Designing a nanobody against a Chryseobacterium DNA primase

The target was DNA primase from the Chryseobacterium group, possibly a single domain of it.

Target sequence: MEITAIKERLSLSEVLQHYSLQPKNKMLKCFMHEDKTASLQVNLEKNFYKCHACGKTGDVIQFIEDYEKLTKHEAIKKAEGMTNPESALKNTSLGDTGDFG

Starting nanobody, numbered sequentially along the chain: QVQLAETGGGLVQPGGARTLSCAASESLSNFWFMGWYRQAPGKPRELVAEIADDDNTFYGDSLKGRFTISRDNAANTVNLQMNNLAPEDTALYYCNAESIEYSRLVAYWGQGTQVTVSS

All structures and binding outcomes here were computed, and none was measured.

1. The first design changed Asp54 to Asn in CDR2 and Ser103 to Gly in CDR3. Asp54 had rested against the target's Lys26 and hydrogen-bonded to its Gln41, while Ser103 only grazed Lys7, Phe48 and Asp59. The result was expected to be a stronger binder and became the parent sequence. Asn54 kept the Gln41 bond, and the nanobody's Ile100 gained a backbone hydrogen bond to the target's Lys46. Glycine may have let CDR3 settle closer, though neither mutation was tried alone.

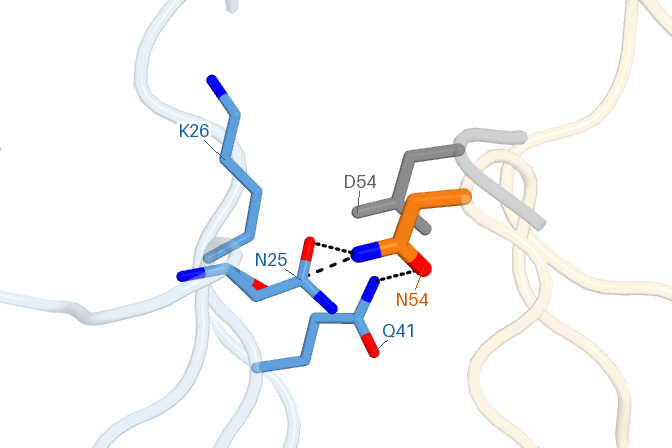
Asp54 to Asn near the target's Asn25, Lys26 and Gln41, with the old side chain in gray, the new one in orange and target residues in blue. Each close-up shows one of several predicted models, with close polar atoms joined by dashes; only those that persist from model to model count as bonds in the text.

2. Next came Phe33 to Asp in CDR1, Glu50 to Asp in CDR2 and Ile100 to Asn in CDR3. On the target, Phe33 had touched Gln41, Lys50 and His52, Glu50 had made a salt bridge to Lys50 and a hydrogen bond to His52, and Ile100 had lain against Asn43, Lys46 and Phe48. This was expected to hurt badly. No reliable complex emerged, plausibly because small polar side chains could not replace the buried hydrophobic surface.

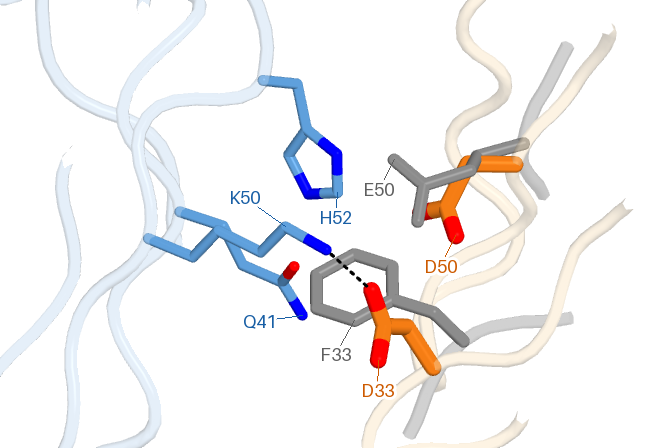
Phe33 to Asp and Glu50 to Asp, with the target's Gln41, Lys50 and His52.

3. Glu50 to Asp was combined with Phe58 to Trp in CDR2 and Leu105 to Trp in CDR3. Glu50 had bonded to the target's Lys50 and His52, Phe58 had met Met27 and His52, and Leu105 had covered Phe48 and Thr57. A much weaker binder was expected, and its position on the target was uncertain. The tryptophans may have been too bulky, or aspartate too short.

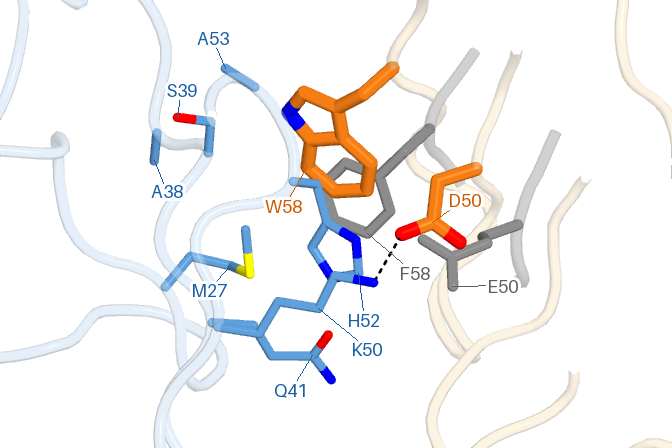
Phe58 to Trp and Glu50 to Asp, near the target's Met27, Ser39, Lys50 and His52.

4. This design took Ala52 to Gln and Asn56 to Thr in CDR2, and Arg104 to Val in CDR3. Ala52 had brushed the target's Gln41 and Arg104 its Phe48, while Asn56 had hydrogen-bonded to its Asn25. The mutations were expected to help, and all three entered the parent sequence. Gln52 lay against the target's Gln41 and His52, and Thr56 gave up the Asn25 bonds. The nanobody's Asp53 gained a salt bridge to Lys26, and both Asp53 and the Trp32 backbone now hydrogen-bonded to Gln41. These gains apparently outweighed the losses, which included Glu50's salt bridge and the Gln41 contacts of Phe33 and Asn54.

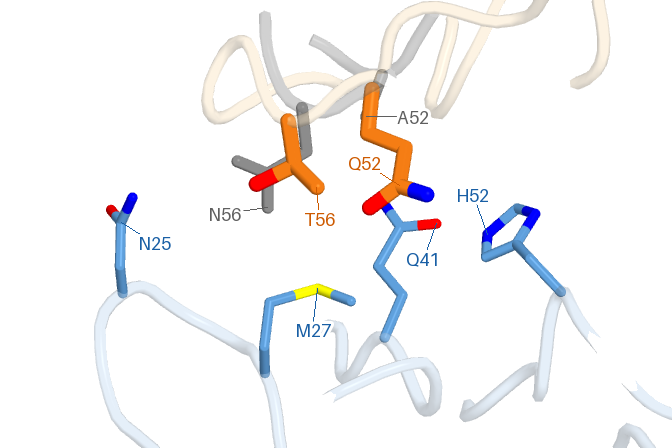
Asn56 to Thr and Ala52 to Gln, with the target's Asn25, Met27, Gln41 and His52.

5. Phe58 to Ser was paired with Leu105 to Gln. Phe58 had sat against the target's His52 and Ala53, and Leu105 had lightly touched Phe48, Lys50 and Thr57. The pair was expected to hurt severely. The nanobody could not be placed with confidence, perhaps because both mutations removed nonpolar surface.

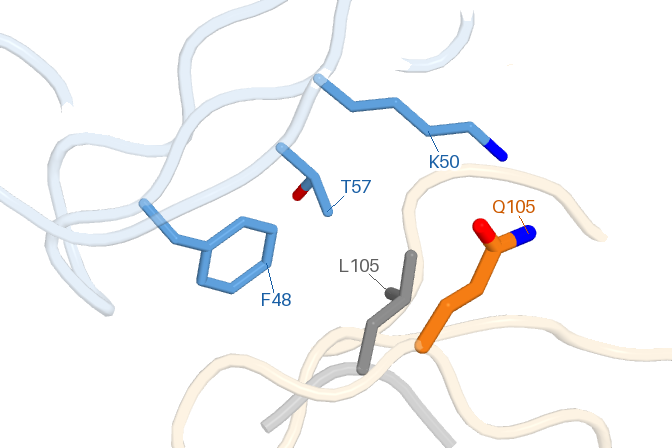
Leu105 to Gln, beside the target's Phe48, Lys50 and Thr57.

6. The mutations here were Phe33 to Leu and Asn54 to Asp. Phe33 had pressed on the target's Lys50 and His52, and Asn54 had hydrogen-bonded to the backbone of its Asn25. The design was expected to be a far weaker binder and had no dependable binding mode. Leucine lacks a flat ring, and aspartate cannot donate a side-chain hydrogen bond as asparagine can, so either could have contributed.

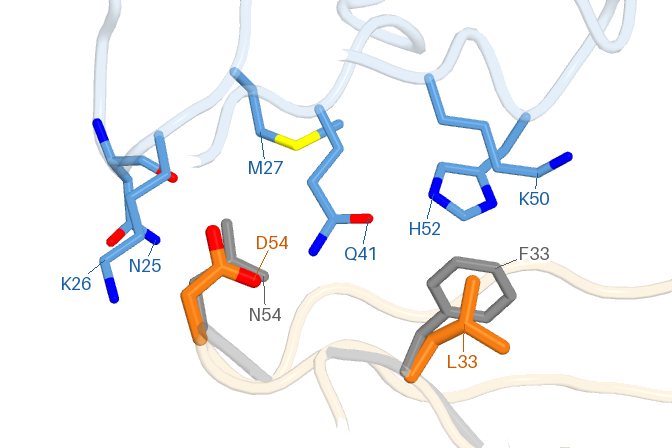
Asn54 to Asp and Phe33 to Leu, overlaid on the parent's pose, with the target's Asn25, Gln41, Lys50 and His52.

7. Asp53 to Glu came with Ile100 to Val. Asp53 had bonded to the target's Lys26 and Gln41, and Ile100 had nestled among Asn43, Lys46 and Phe48. Conservative as they were, the mutations were expected to hurt a great deal. No trustworthy structure resulted, hinting that side-chain length mattered at one site or both.

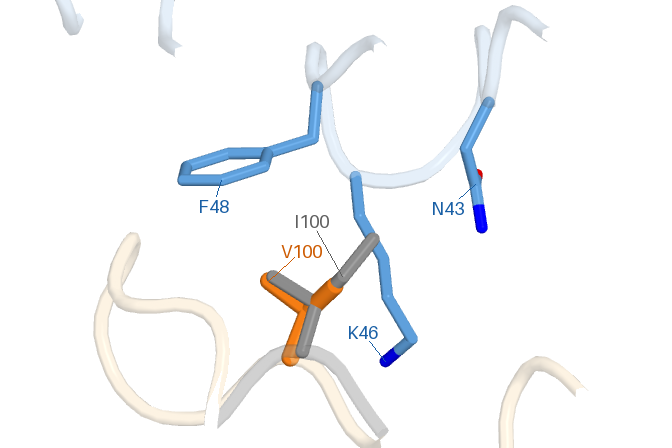
Ile100 to Val, among the target's Asn43, Lys46 and Phe48.

8. Gln52 went back to Ala, and Glu98 to Trp was added in CDR3. Gln52 had touched the target's Gln41 and His52. Glu98, salt-bridged to Lys50 at the start, no longer had a lasting partner. This design was expected to be a much stronger binder and became the parent sequence. Ala52 fitted against Gln41, while the nanobody's Phe58 gained contact with Ser39 and its Leu105 with Thr57. Trp98 made no stable contact with the target, so the contacts did not fully explain the gain. Alanine may have relieved crowding, or tryptophan may have supported CDR3.

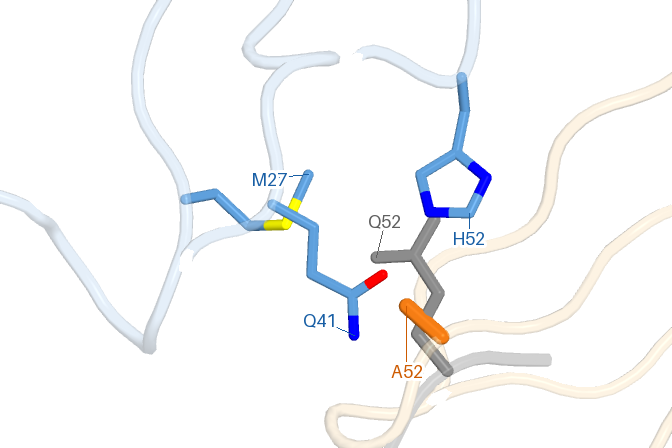
Gln52 to Ala, with the target's Met27, Gln41 and His52.

9. Asp53 to Ser, Phe58 to Asn and Leu105 to Ile followed. On the target, Asp53 had held Lys26 and Gln41, Phe58 had covered Ser39 and His52, and Leu105 had leaned on Thr57. The expectation was a far weaker binder, with no clear placement. Losing both a salt-bridging charge and an aromatic ring was a likely cause.

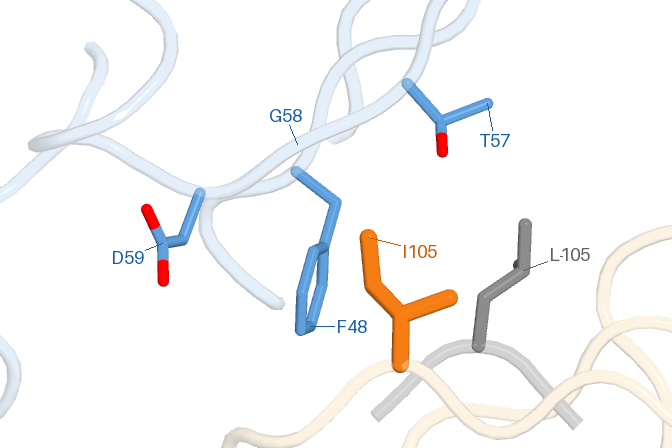
Leu105 to Ile, near the target's Phe48, Thr57, Gly58 and Asp59.

10. Ala52 to His and Leu105 to Phe altered the residues that had rested on the target's Gln41 and Thr57, respectively. They were expected to hurt heavily. The modelled complex was unreliable, possibly because a ring did not fit the space alanine had occupied.

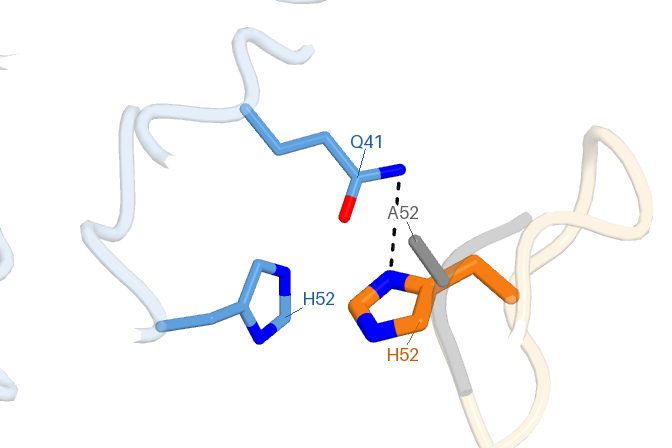
The nanobody's Ala52 to His, facing the target's Gln41 and His52.

11. Phe58 to Lys and Leu105 to Glu put charges where the nanobody had touched the target's Ser39, His52 and Thr57. A much weaker binder was expected. Lys58 hydrogen-bonded to the backbone of the target's His52, but Glu105 only skimmed the surface, and the nanobody's Glu50 and Ala52 lost their packing. The new bond seemed poor compensation for the lost nonpolar contact.

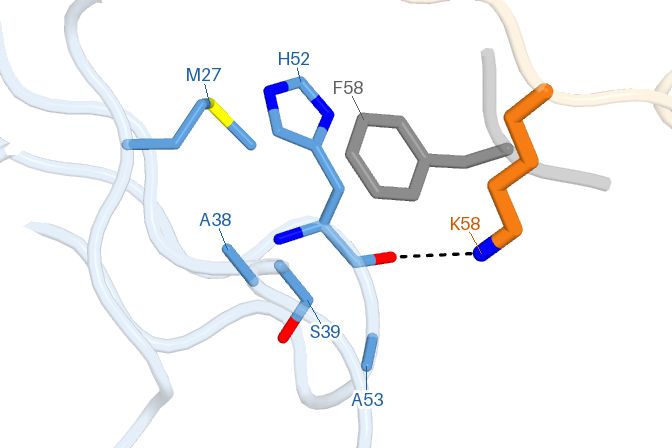
Phe58 to Lys, with the target's Met27, Ala38, Ser39, His52 and Ala53.

12. Gly103 to His was tried with Leu105 to Phe. Gly103 had just reached the target's Phe48, and Leu105 had lain on its Thr57. The combination was expected to hurt. Yet His103 met the target's Lys7 and Glu8, Phe105 covered Phe48 and Thr57, and the nanobody's Tyr102 hydrogen-bonded to Glu8. Asn54 lost contact with the target's Met27, so the bulkier CDR3 may have shifted CDR2. Since Phe105 could be accommodated here, the histidine at nanobody position 52 looked the likelier problem in design 10.

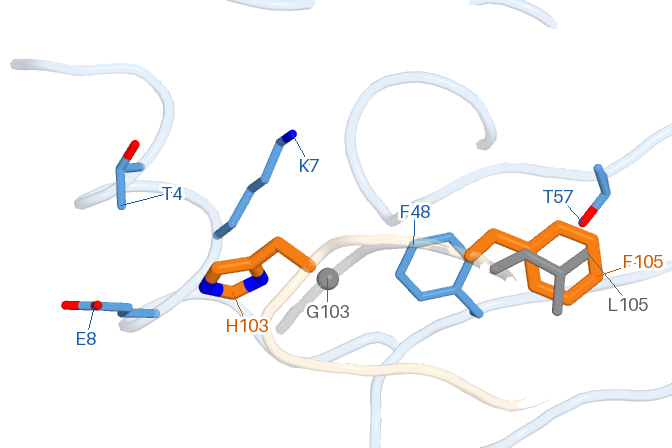
Leu105 to Phe and Gly103 to His, with the target's Lys7, Glu8, Phe48 and Thr57.

13. This design combined Asn30 to Ser in CDR1, Ala52 to Ser and Val104 to Gly. Asn30 had no regular partner, Ala52 had sat against the target's Gln41, and Val104 had grazed its Phe48. It was expected to be a far weaker binder. Ser52 made only faint contact with Gln41, and the nanobody lost both Trp32's backbone bond to Gln41 and Asp53's salt bridge to Lys26. Glu50 regained its salt bridge to the target's Lys50, which apparently could not offset those losses.

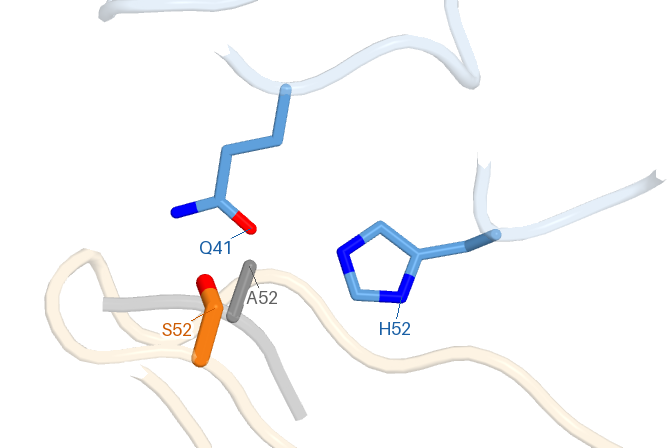
Ala52 to Ser, beside the target's Gln41 and His52.

14. Ala52 to Ser and Val104 to Gly, at the residues facing the target's Gln41 and Phe48, were joined by Val106 to Pro, a CDR3 position with no consistent contact. Together they were expected to hurt greatly, and no convincing complex formed. The two mutations shared with design 13 were the natural suspects, though proline may also have distorted the loop.

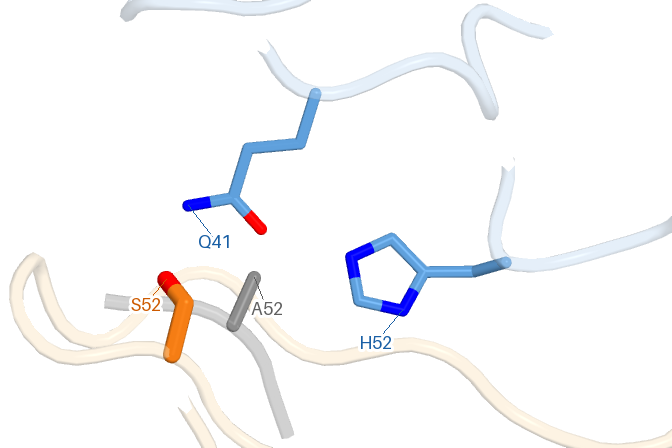
Ala52 to Ser, shown with the target's Gln41 and His52.

15. Next were Thr56 to Ile, Phe58 to Tyr and Leu105 to Ala. Thr56 had brushed the target's Met27, Phe58 had met Ser39 and His52, and Leu105 had touched Thr57. The design was expected to be a much weaker binder, and its docking was unresolved. Alanine probably could not reach Thr57, but the other mutations could not be excluded as causes.

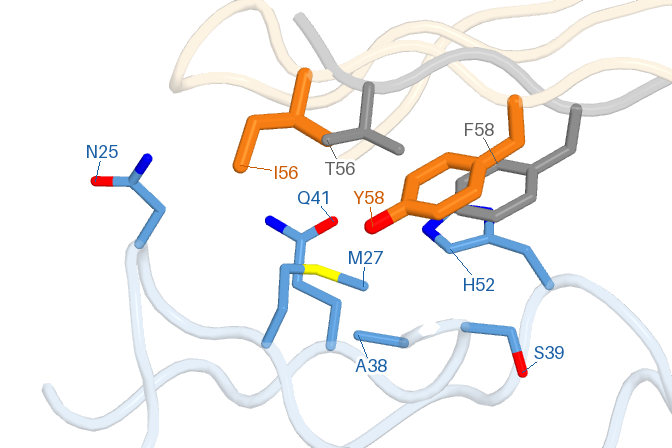
Phe58 to Tyr and Thr56 to Ile, near the target's Asn25, Met27, Ser39 and His52.

16. Phe33 to Tyr, Ala52 to Gly and Gly103 to Ala came together. Phe33 had lain against the target's Lys50 and His52, Ala52 against Gln41, and Gly103 loosely beside Phe48. These small changes were expected to hurt a lot. Tyr33 kept the ring's contacts and added a hydrogen bond to Lys50. However, Gly52 scarcely reached Gln41, and Trp32's backbone bond to it disappeared, suggesting that alanine's methyl group had helped seat the nanobody.

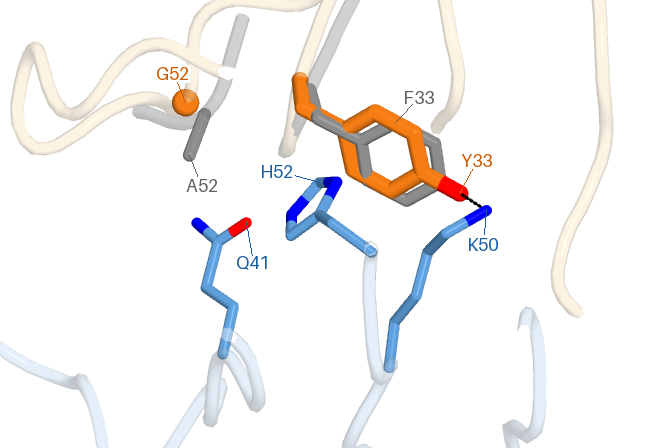
Phe33 to Tyr and Ala52 to Gly, with the target's Gln41, Lys50 and His52.

17. Asp53 to Glu was paired with Leu105 to Pro. Asp53 had bonded to the target's Lys26 and Gln41, and Leu105 had rested on Thr57. A far weaker binder was expected. Glu53 preserved both bonds and Glu50's salt bridge returned, but Pro105 touched Phe48 instead of Thr57, and the nanobody's Trp32 lost contact with Val42. Proline may have reshaped CDR3, although Glu53 had also been part of design 7 and remained suspect.

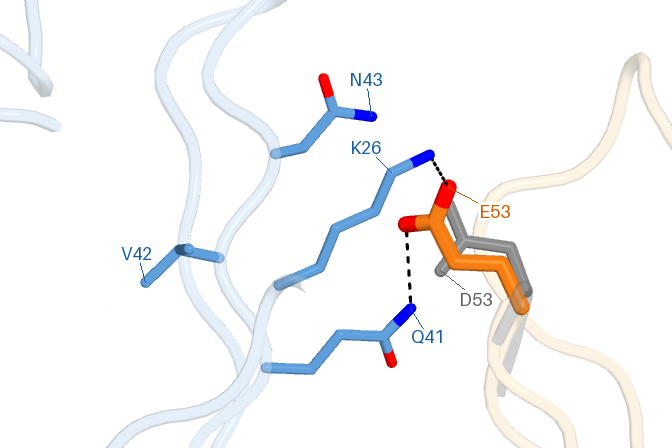
Asp53 to Glu, with the target's Lys26, Gln41, Val42 and Asn43.

18. Ala52 to Gly accompanied Asn54 to Arg. Ala52 had touched the target's Gln41, and Asn54 had bonded to the Asn25 backbone while lying against Met27. The mutations were expected to hurt badly, leaving the binding mode undetermined. Besides the missing methyl group, a long positive side chain near the target's Lys26 may have been unfavorable.

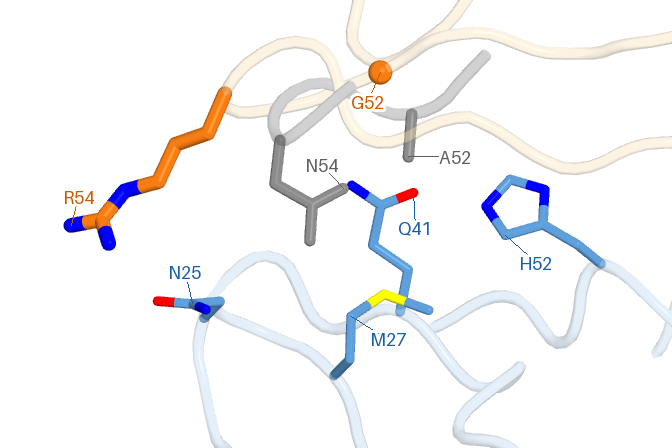
Asn54 to Arg and Ala52 to Gly, with the target's Asn25, Met27, Gln41 and His52.

19. Glu50 to Phe and Leu105 to Gly replaced a hydrogen-bonding partner of the target's His52 and a packing partner of its Thr57. The outcome was expected to be a much weaker binder. Phe50 lay against the target's Met27 and His52, and Trp98 reached its Lys50, but Gly105 made little contact. The Trp32 backbone bond, Ala52's packing and Asp53's salt bridge all vanished, so the new ring may have displaced the nanobody from Gln41 and Lys26.

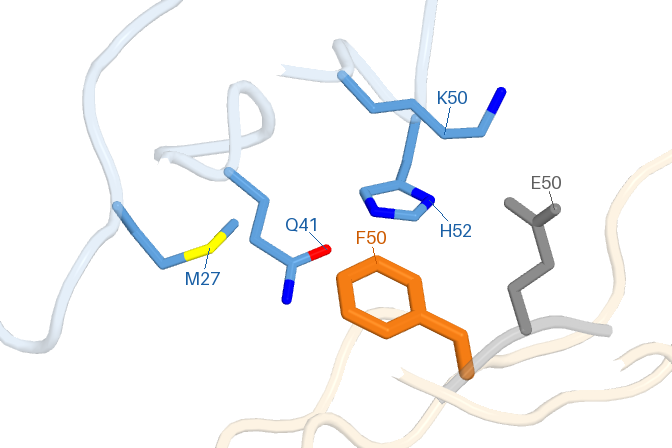
Glu50 to Phe, with the target's Met27, Gln41, Lys50 and His52.

The best overall was design 8, which had a confidently modelled interface and was expected to be a much stronger binder than the starting nanobody. It carried Asp54 to Asn, Asn56 to Thr, Glu98 to Trp, Ser103 to Gly and Arg104 to Val.

Final sequence: QVQLAETGGGLVQPGGARTLSCAASESLSNFWFMGWYRQAPGKPRELVAEIADNDTTFYGDSLKGRFTISRDNAANTVNLQMNNLAPEDTALYYCNAWSIEYGVLVAYWGQGTQVTVSS

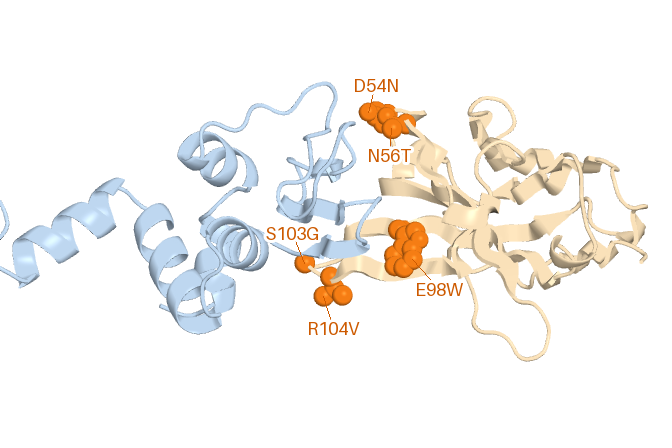
The whole final complex, with the target in pale blue, the nanobody in pale orange and side chains that differ from the start as orange spheres.

Because mutations always came in groups, the preferences at single positions are inferences. The predictions favored a nanobody built around Trp32, which was never mutated. It spread across the target's strand residues Gln41, Val42, Asn43, Phe48, Tyr49 and Lys50, and its backbone bonded to Gln41. Around it they favored nonpolar side chains of particular sizes: Phe33 on the target's Lys50 and His52, Phe58 on Ser39 and His52, Ile100 against Asn43, Lys46 and Phe48, and Leu105 on Thr57.

In CDR2, they favored a small alanine at 52 against the target's Gln41, a short acid at 53 for Lys26 and Gln41, a neutral amide at 54 for the Asn25 backbone, and glutamate at 50 for His52. In CDR3, the best design had glycine at 103 and hydrophobic residues at 98 and 104, all with little or no target contact.

The predictions disfavored polar or charged replacements at the nonpolar positions, proline at 105 or 106, and anything that loosened the hold on the target's Gln41 and Lys26. Extra contacts with its Lys50 or Glu8 did not make up for disturbing that arrangement.